# Minibinder variants against an ACT domain-containing protein

The target is an ACT domain-containing protein from a Clostridiaceae bacterium.

Target sequence: MAERYLLVSEDVCPAIFGKVVQAKKLLTLYKDKTQTEILNEVGISRSAFYKYKDKVFVYDRLPHSKVVSLYFVVEDFSGILHAIIGEIAKSKGNILTINQNVPQNGIADVIISIDTECMIENVDAVLKRISEINGVRRSEILNREME

Starting binder sequence: SREERRARRFVERAEEQVAQYREAIRRARAKGDKEKAKYLLKRFRTFASLVLVYLELKGEEEASRFFQRVLEEAERALSAQ

The predicted pose of the binder on its target:
């Protein structure tokens, strides 16, 4: 793996690169199909497949661009929720929805869904910092992709 | 830009939630359910406040002015309860 690679948006790549990636995926999923059958299904020649199969890969940051639902239990609204919003925004998390319950005895739970595609750090690191804010009782990820 | 598209989608979803809160509150009031109406108004106020903070951090001036008015609406309604 000493080769140098460029990271390129799919919409400016030749369509053949997408077919190569799809063929590689199907070869992994369907062990009972021949390579010839899969290449025919994808619509790519054997020669084109071999030319690119070891040169073209999916940049697999899609799990980090998935929607993550963050669950918080916080004491009293003395700015704690605003601080949580601030930490998410500072990390370039893109908030999609905010759903909160009314405080009961000074305690409230909030679910914030975020798109992690543009985040500049791991969501776990953001949650760790949030968990250290005075008044945050719980913080966790509800729907972790790939876990 | 992509950032502008993301902000627009967030605002659209938030506006839909505003409409849902207003309708739910209107229904609770029509039934004379003052406790449910107060509960929903508190949720509406908190929602508007959090949306406003986020929009201000993203520099969305027009959307921020809109949600400032929504927050004021919710606060006035709670004061009248």
């Amino acid at each position: 793996m000493a080769e140098r690679y460029l990271l390129v948006s799919e919409d400016v790549c030749p369509a053949i690169f997408g077919k190569v990636v799809q063929a590689k995926k199907l070869l992994t999923l369907y062990k009972d199909k021949t390579q010839t059958e899969i290449l025919n299904e994808v619509g790519i020649s054997r020669s084109a497949f071999y030319k690119y199969k070891d040169k073209v890969f999916v940049y697999d940051r899609l799990p980090h661009s998935k929607v993550v639902s963050l669950y918080f239990v916080v004491e009293d609204f003395s700015g704690i929720l605003h601080a949580i919003i601030g930490e998410i925004a500072k990390s370039k998390g893109n908030i999609l929805t905010i759903n909160q319950n009314v405080p009961q005895n000074g305690i409230a739970d909030v679910i914030i869904s975020i798109d992690t595609e543009c985040m500049i750090e791991n969501v776990d690191a953001v949650l760790k910092r949030i968990s250290e804010i005075n008044g945050v009782r719980r913080s966790e990820i509800l729907n972790r992709e790939m876990e | 830009s992509r950032e502008e598209r993301r902000a627009r989608r967030f605002v659209e979803r938030a506006e839909e939630q505003v409409a849902q809160y207003r309708e739910a509150i209107r229904r609770a009031r029509a039934k004379g359910d003052k406790e449910k109406a107060k509960y929903l108004l508190k949720r509406f106020r908190t929602f508007a406040s959090l949306v406003l903070v986020y929009l201000e951090l993203k520099g969305e001036e027009e959307a921020s002015r809109f949600f400032q008015r929504v927050l004021e609406e919710a606060e006035r309604a709670l004061s009248a309860q």

All structures and binding effects described here are computed predictions, not measurements.

## 1. K58G

The K58G mutant is predicted to bind less avidly than the starting design and is dropped. Binder Lys58, in helix 2, hydrogen-bonds to target Asn94. Glycine cannot reach that partner and may also weaken the helix.

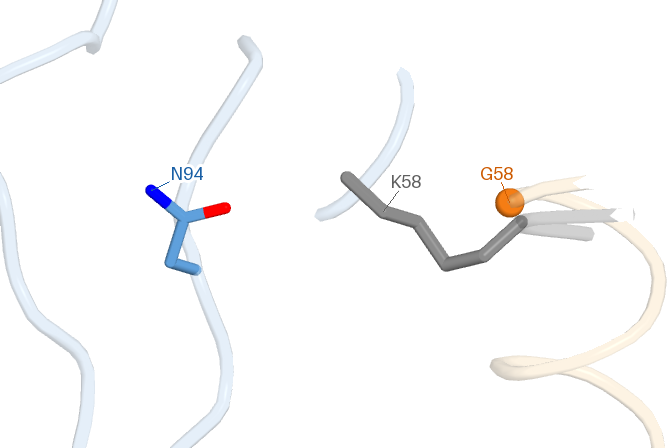
K58G beside target Asn94, with the old side chain gray, the new one orange and target residues blue. Dashes in these pictures mark polar contacts in a single prediction; the description keeps to bonds found in a majority of the models.

## 2. R6M, R9G, E56Q

Introducing R6M, R9G and E56Q improves predicted binding, and all three carry forward. In helix 1, Met6 gives up arginine's salt bridge to target Glu117 but lies against Asn94 and Asp115. Binder positions 9 and 56 make no lasting contact before or after. Elsewhere, binder Arg2, Phe10 and Arg13 gain contacts with target Asp115, Ile98 and the Leu96 backbone, respectively, while binder Val53 leaves Ile85. Helix 1 may sit better, though no single edit can be credited.

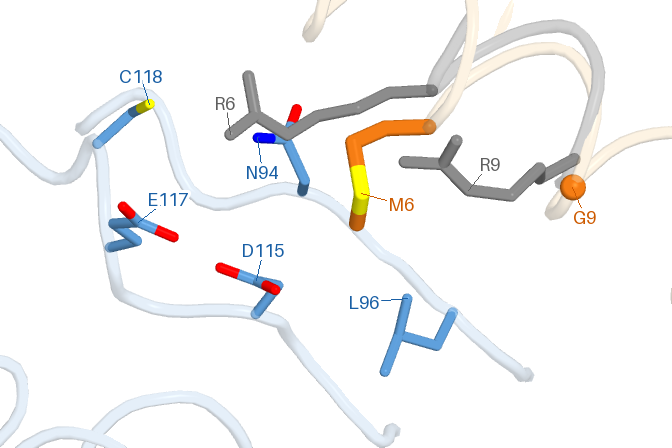
R6M and R9G near target Asn94, Leu96, Asp115 and Glu117.

## 3. L50H

In silico, the L50H variant's affinity falls far below that of the best design so far, so leucine stays. Binder Leu50, in helix 2, nestles against target Leu81, His82 and Ile98. With histidine, no reliable binding mode emerges, suggesting that a polar ring suits this largely hydrophobic patch poorly.

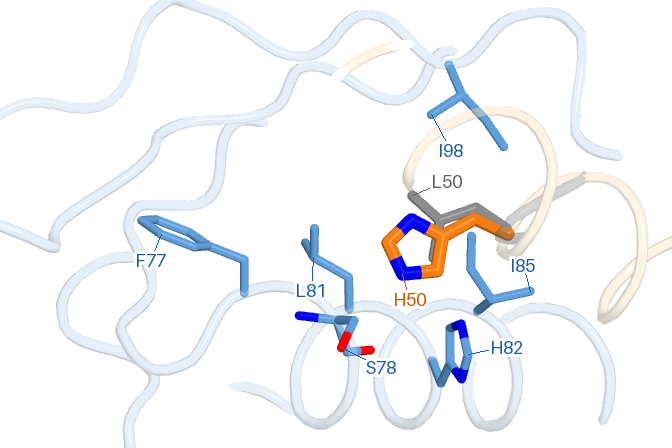
L50H overlaid on the earlier design's pose, near target Leu81, His82 and Ile98.

## 4. F47N, V53I

The F47N/V53I mutant is expected to bind far less avidly and is discarded. Binder position 47 only grazes the target around Ile98 in either form, and position 53 still meets target His82. However, binder Ser49 and Leu50 lose His82 and binder Tyr54 loses Ala89, although Leu50 gains Ile85. Helix 2 may have shifted, but either edit could be responsible.

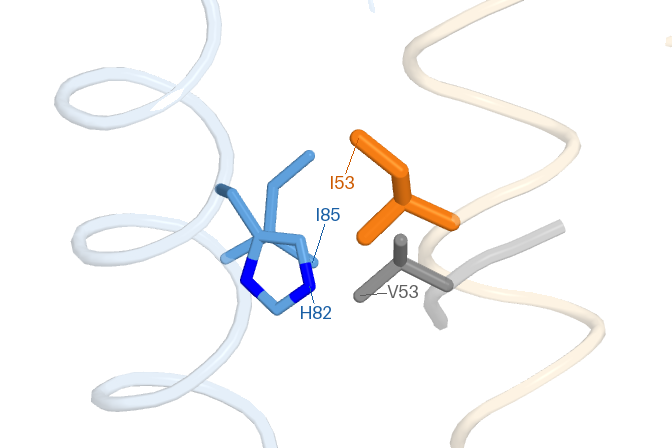
V53I beside target His82 and Ile85.

## 5. R2Y

Introducing R2Y raises predicted affinity, and the variant becomes the best design so far. At the start of helix 1, binder Arg2 forms salt bridges with target Asp115 and Glu117. Tyrosine instead hydrogen-bonds to Asp115 and rests against Asp115, Glu117 and Cys118, while binder Glu3 gains a hydrogen bond to target Asn94. Broader surface contact plausibly outweighs the exposed charge pairs.

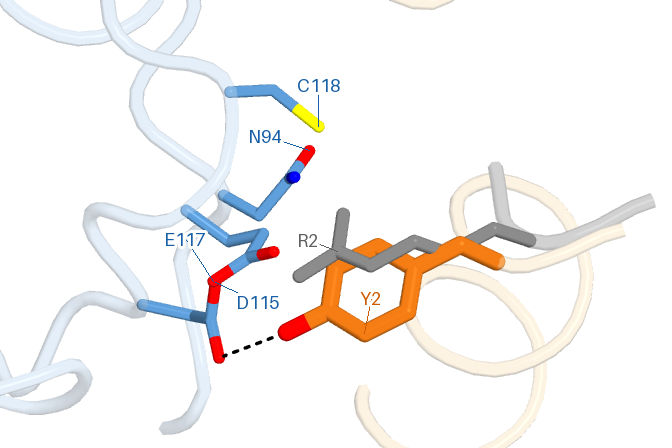
R2Y among target Asn94, Asp115, Glu117 and Cys118.

## 6. Y39F, L50K

The computed affinity of the Y39F/L50K variant drops sharply, and neither edit is kept. Binder Tyr39 lies against target Val102 and Pro103, and phenylalanine removes only its hydroxyl. Lysine brings a charge to the patch around target Leu81 and Ile98. No dependable complex is modelled; given L50H, Lys50 is the likelier cause.

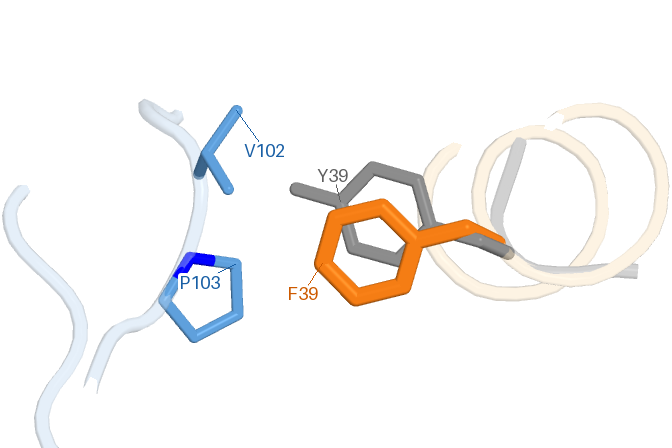
Y39F overlaid on the earlier design's pose, beside target Val102 and Pro103.

## 7. F47W

The F47W mutant is predicted to bind about as well as the best design so far and is not adopted. Binder Phe47 only brushes target Ile98 and Gln100, whereas tryptophan presses against Ile98 and hydrogen-bonds to its backbone. Binder Phe10 loses its own contact with Ile98, so gain and loss may cancel.

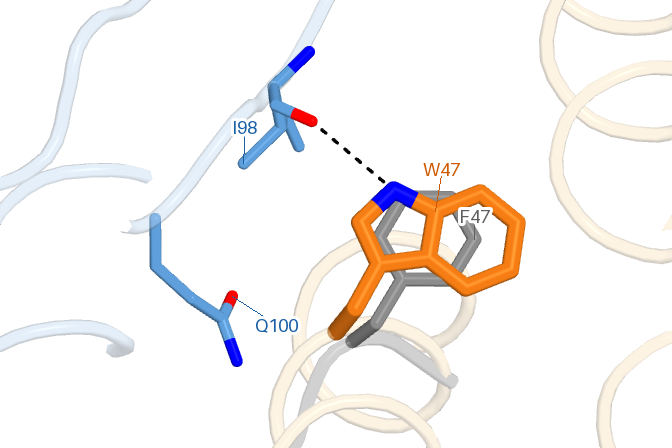
F47W beside target Ile98 and Gln100.

## 8. R43Y

Introducing R43Y improves modelled binding, and the edit is retained. Binder Arg43, in helix 2, hydrogen-bonds to the target's Gln100 backbone and touches Val102. Tyr43 bonds to Gln100 through its own backbone and covers both Val102 and Pro103. A flat ring may suit this nonpolar stretch of loop.

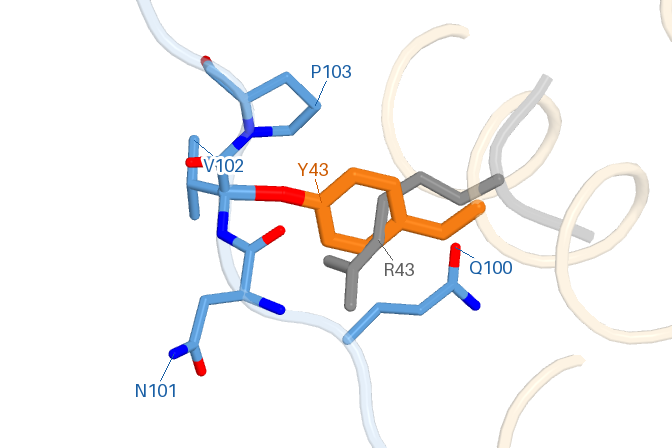
R43Y beside target Gln100, Val102 and Pro103.

## 9. E3R, F10L

In silico, the E3R/F10L variant's affinity declines steeply, and both edits are rejected. Arg3 loses the hydrogen bond to target Asn94 and the Cys118 contact that binder Glu3 makes. Binder Phe10 spans target Ile95, Leu96 and Ile98, but leucine reaches only Ile95. Binder Tyr2 and Met6 also lose contacts, suggesting that helix 1 loosens.

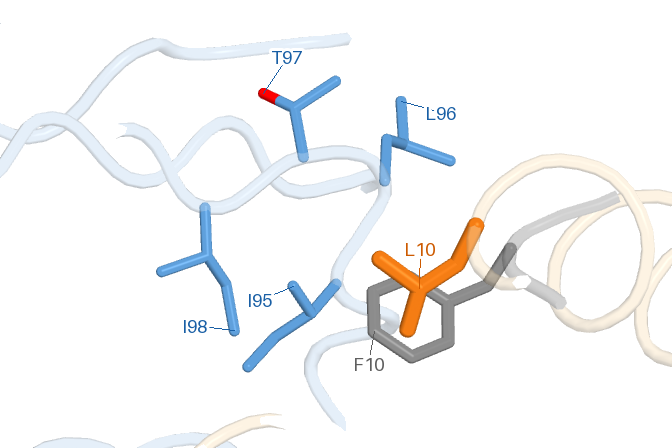
F10L beside target Ile95, Leu96 and Ile98.

## 10. R13Q, Y54D

The R13Q/Y54D mutant is expected to bind far less avidly and is set aside. Binder Arg13 lies along target Leu96 and hydrogen-bonds to its backbone. Binder Tyr54 covers target Ile85, Ala89 and Ile95 and bonds to the Ile95 backbone. The variant has no credible pose, perhaps because aspartate puts a short, charged side chain on a hydrophobic surface, though Gln13 may contribute.

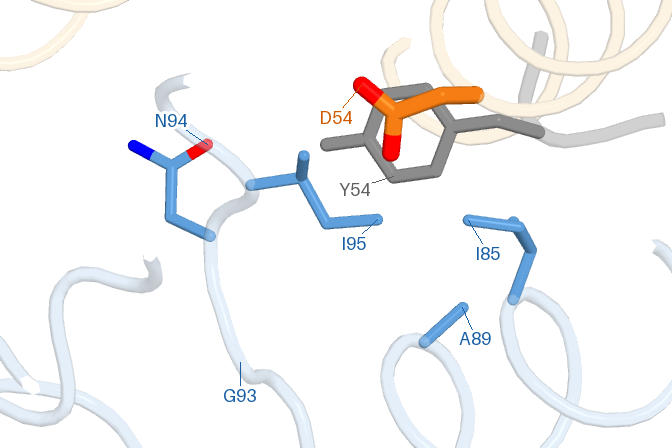
Y54D near target Ile85, Ala89 and Ile95.

## 11. Q17F, Y43W, K58D

Introducing Q17F, Y43W and K58D causes a large decline in predicted binding, and none is kept. Phenylalanine cannot make binder Gln17's hydrogen bonds to target Asn99 and the Ile98 backbone. Aspartate reverses the charge of binder Lys58, which bonds to target Asn94 and the Gly93 backbone. Tryptophan adds bulk by the target's Val102 loop. With no trustworthy pose, these effects cannot be separated.

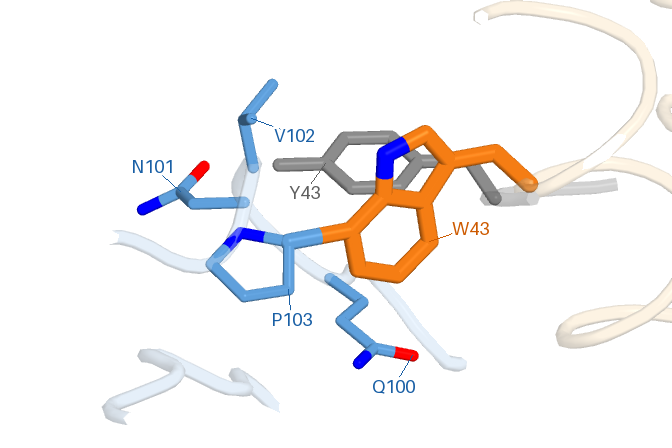
Y43W beside target Gln100, Val102 and Pro103.

## 12. S49F, Y54A

The S49F/Y54A variant's computed affinity falls far below that of the best design so far, and it is discarded. Phenylalanine replaces the small binder serine that hydrogen-bonds to target His82, while alanine removes the ring covering target Ile85, Ala89 and Ile95. Crowding at one site or a gap at the other could explain why no convincing complex forms.

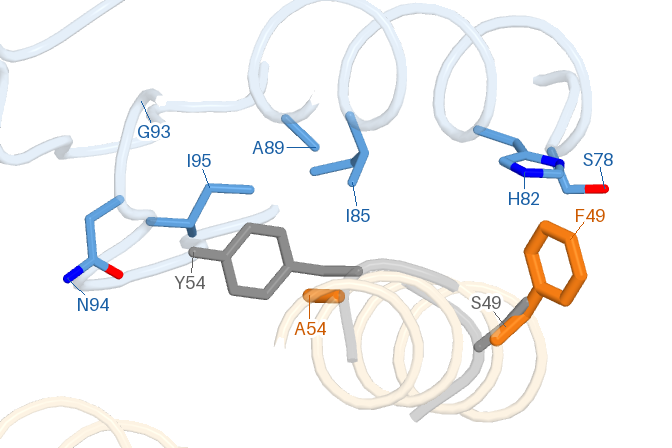
Y54A and S49F near target His82, Ile85, Ala89 and Ile95.

## 13. Q17L, V53A, K58T

The Q17L/V53A/K58T mutant is predicted to bind much less avidly and is dropped. Leucine lacks binder Gln17's hydrogen-bonding amide, alanine offers target His82 less surface than valine, and threonine probably falls short of target Gly93 and Asn94. The binder's placement becomes uncertain, and any of the edits may contribute.

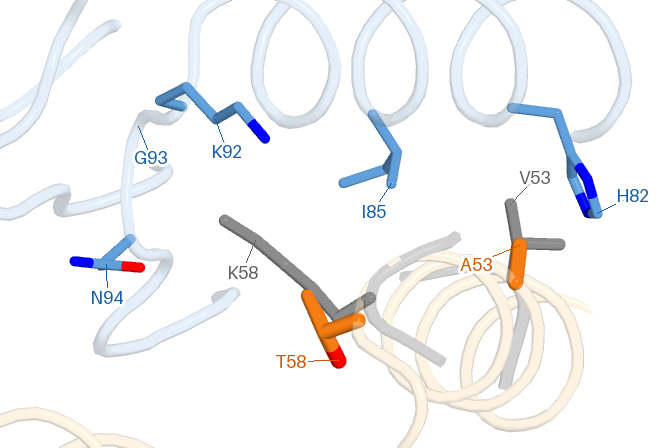
K58T and V53A near target His82, Ile85, Gly93 and Asn94.

## 14. V53F, E60Q

Introducing V53F and E60Q improves predicted binding, and both carry forward. Binder Val53 meets only target His82, whereas phenylalanine extends along that helix to Ile85. Binder position 60, in a loop, has no persistent contact either way, and binder Tyr2 loses some packing against target Asp115. The larger ring is the likelier source of the gain, but it is not tested alone.

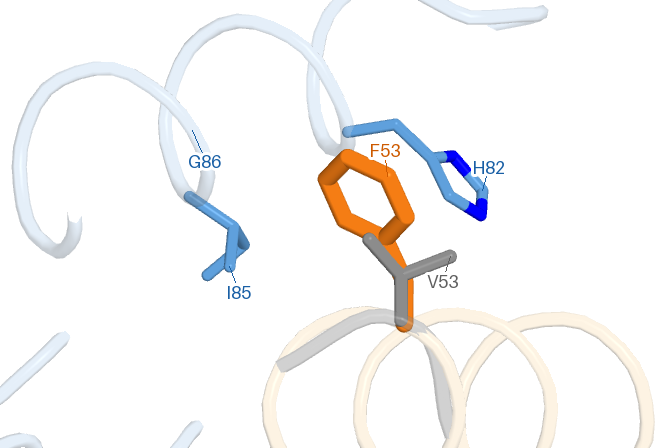
V53F near target His82, Ile85 and Gly86, with the old binder overlaid on the new pose.

## 15. S49Q

In silico, the S49Q variant's affinity declines, so serine stays. Binder Ser49 hydrogen-bonds to target His82, which glutamine merely skims, perhaps because it is too long for the same geometry. New contacts from binder Arg13 to target Thr97 and from binder Leu50 to target Ile85 apparently do not compensate.

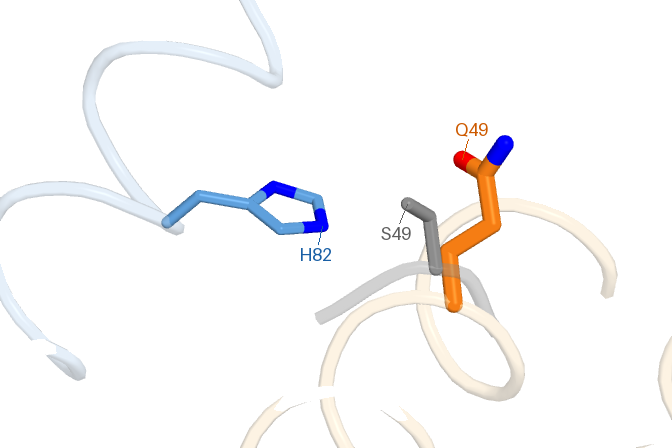
S49Q beside target His82.

## 16. F10L

The F10L mutant is expected to bind less avidly than the best design so far and is not kept. Leucine again holds target Ile95 but loses Leu96 and Ile98, and binder Glu3 loses its hydrogen bond to target Asn94. Tested alone, the edit suggests that phenylalanine's breadth is needed to span this strand.

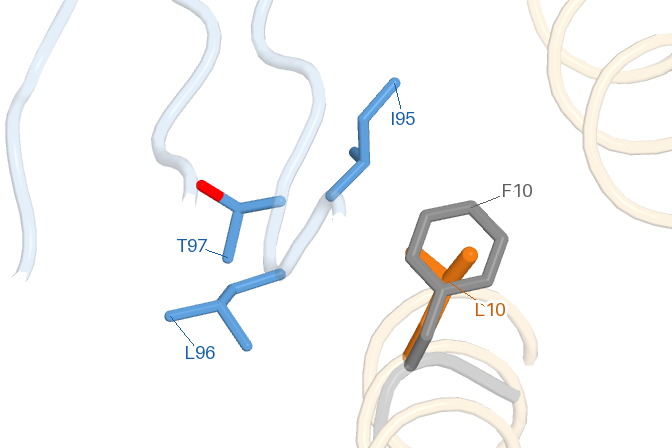
F10L near target Ile95, Leu96 and Thr97, with the old binder overlaid on the new pose.

## 17. Y43R

Introducing Y43R leaves predicted binding essentially unchanged, and tyrosine is retained. The binder trades ring contacts with target Val102 and Pro103 for hydrogen bonding to Gln100. Tyrosine's advantage in variant 8 thus seems to depend on the surrounding design, and the contacts do not explain why.

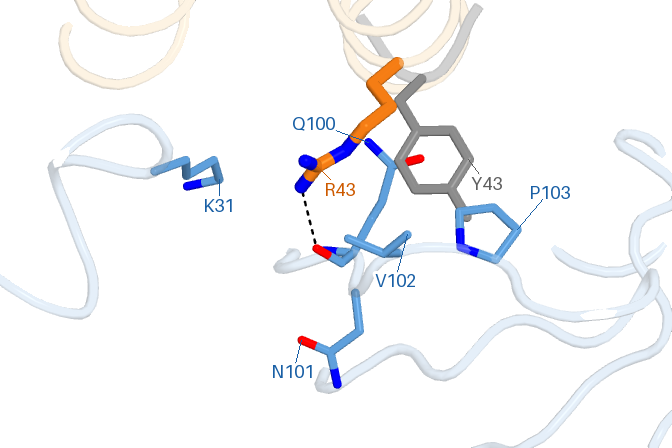
Y43R near target Gln100, Val102 and Pro103.

## 18. T46I, L50Q

The T46I/L50Q variant's computed affinity drops sharply, and it is rejected. Binder position 46 stays in only glancing contact with the target. Gln50 hydrogen-bonds to the target backbone at Ser78 and His82 and gains Ile85, but loses Ile98, while binder Tyr54 loses target Ala89. The new bonds probably fail to repay the cost of burying an amide, although Ile46 may share responsibility.

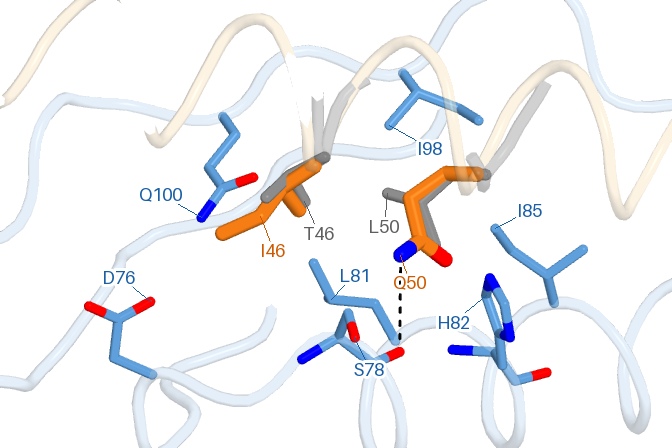
L50Q and T46I near target Ser78, Leu81, His82, Ile85 and Ile98.

## Final design

The best design overall is variant 14, which carries R2Y, R6M, R9G, R43Y, V53F, E56Q and E60Q. It is predicted to bind far better than the starting design, with a confidently modelled interface.

Final sequence: SYEERMARGFVERAEEQVAQYREAIRRARAKGDKEKAKYLLKYFRTFASLVLFYLQLKGQEEASRFFQRVLEEAERALSAQ

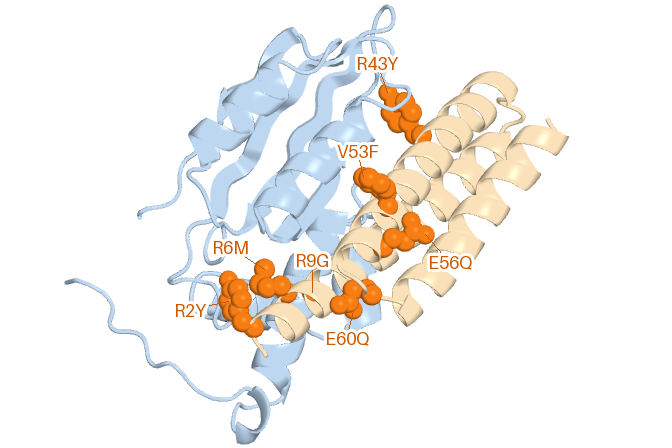
The final complex, with the target pale blue, the binder pale orange and side chains that differ from the start as orange spheres.

## What the predictions favor

The predictions favor a hydrophobic center covering the target's Leu81–Ala89 helix and Ile95–Ile98 strand, supplied by binder Phe10, Leu50, Tyr54 and probably Phe53. Every variant with a polar or charged residue at position 50, or without the ring at 10 or 54, fares worse.

Around this center, they favor polar side chains of suitable reach: binder Ser49 for target His82, and binder Lys58 for target Gly93 and Asn94. Binder Glu3, Arg13 and Gln17 also hydrogen-bond along the target strand, though they are changed only alongside other edits.

At the edges, tyrosine is preferred to arginine at binder position 2, near target Asp115 and Glu117, while position 43 accepts either beside the Val102 loop. Extra contacts are best avoided when they displace existing ones or put polar groups in the hydrophobic center.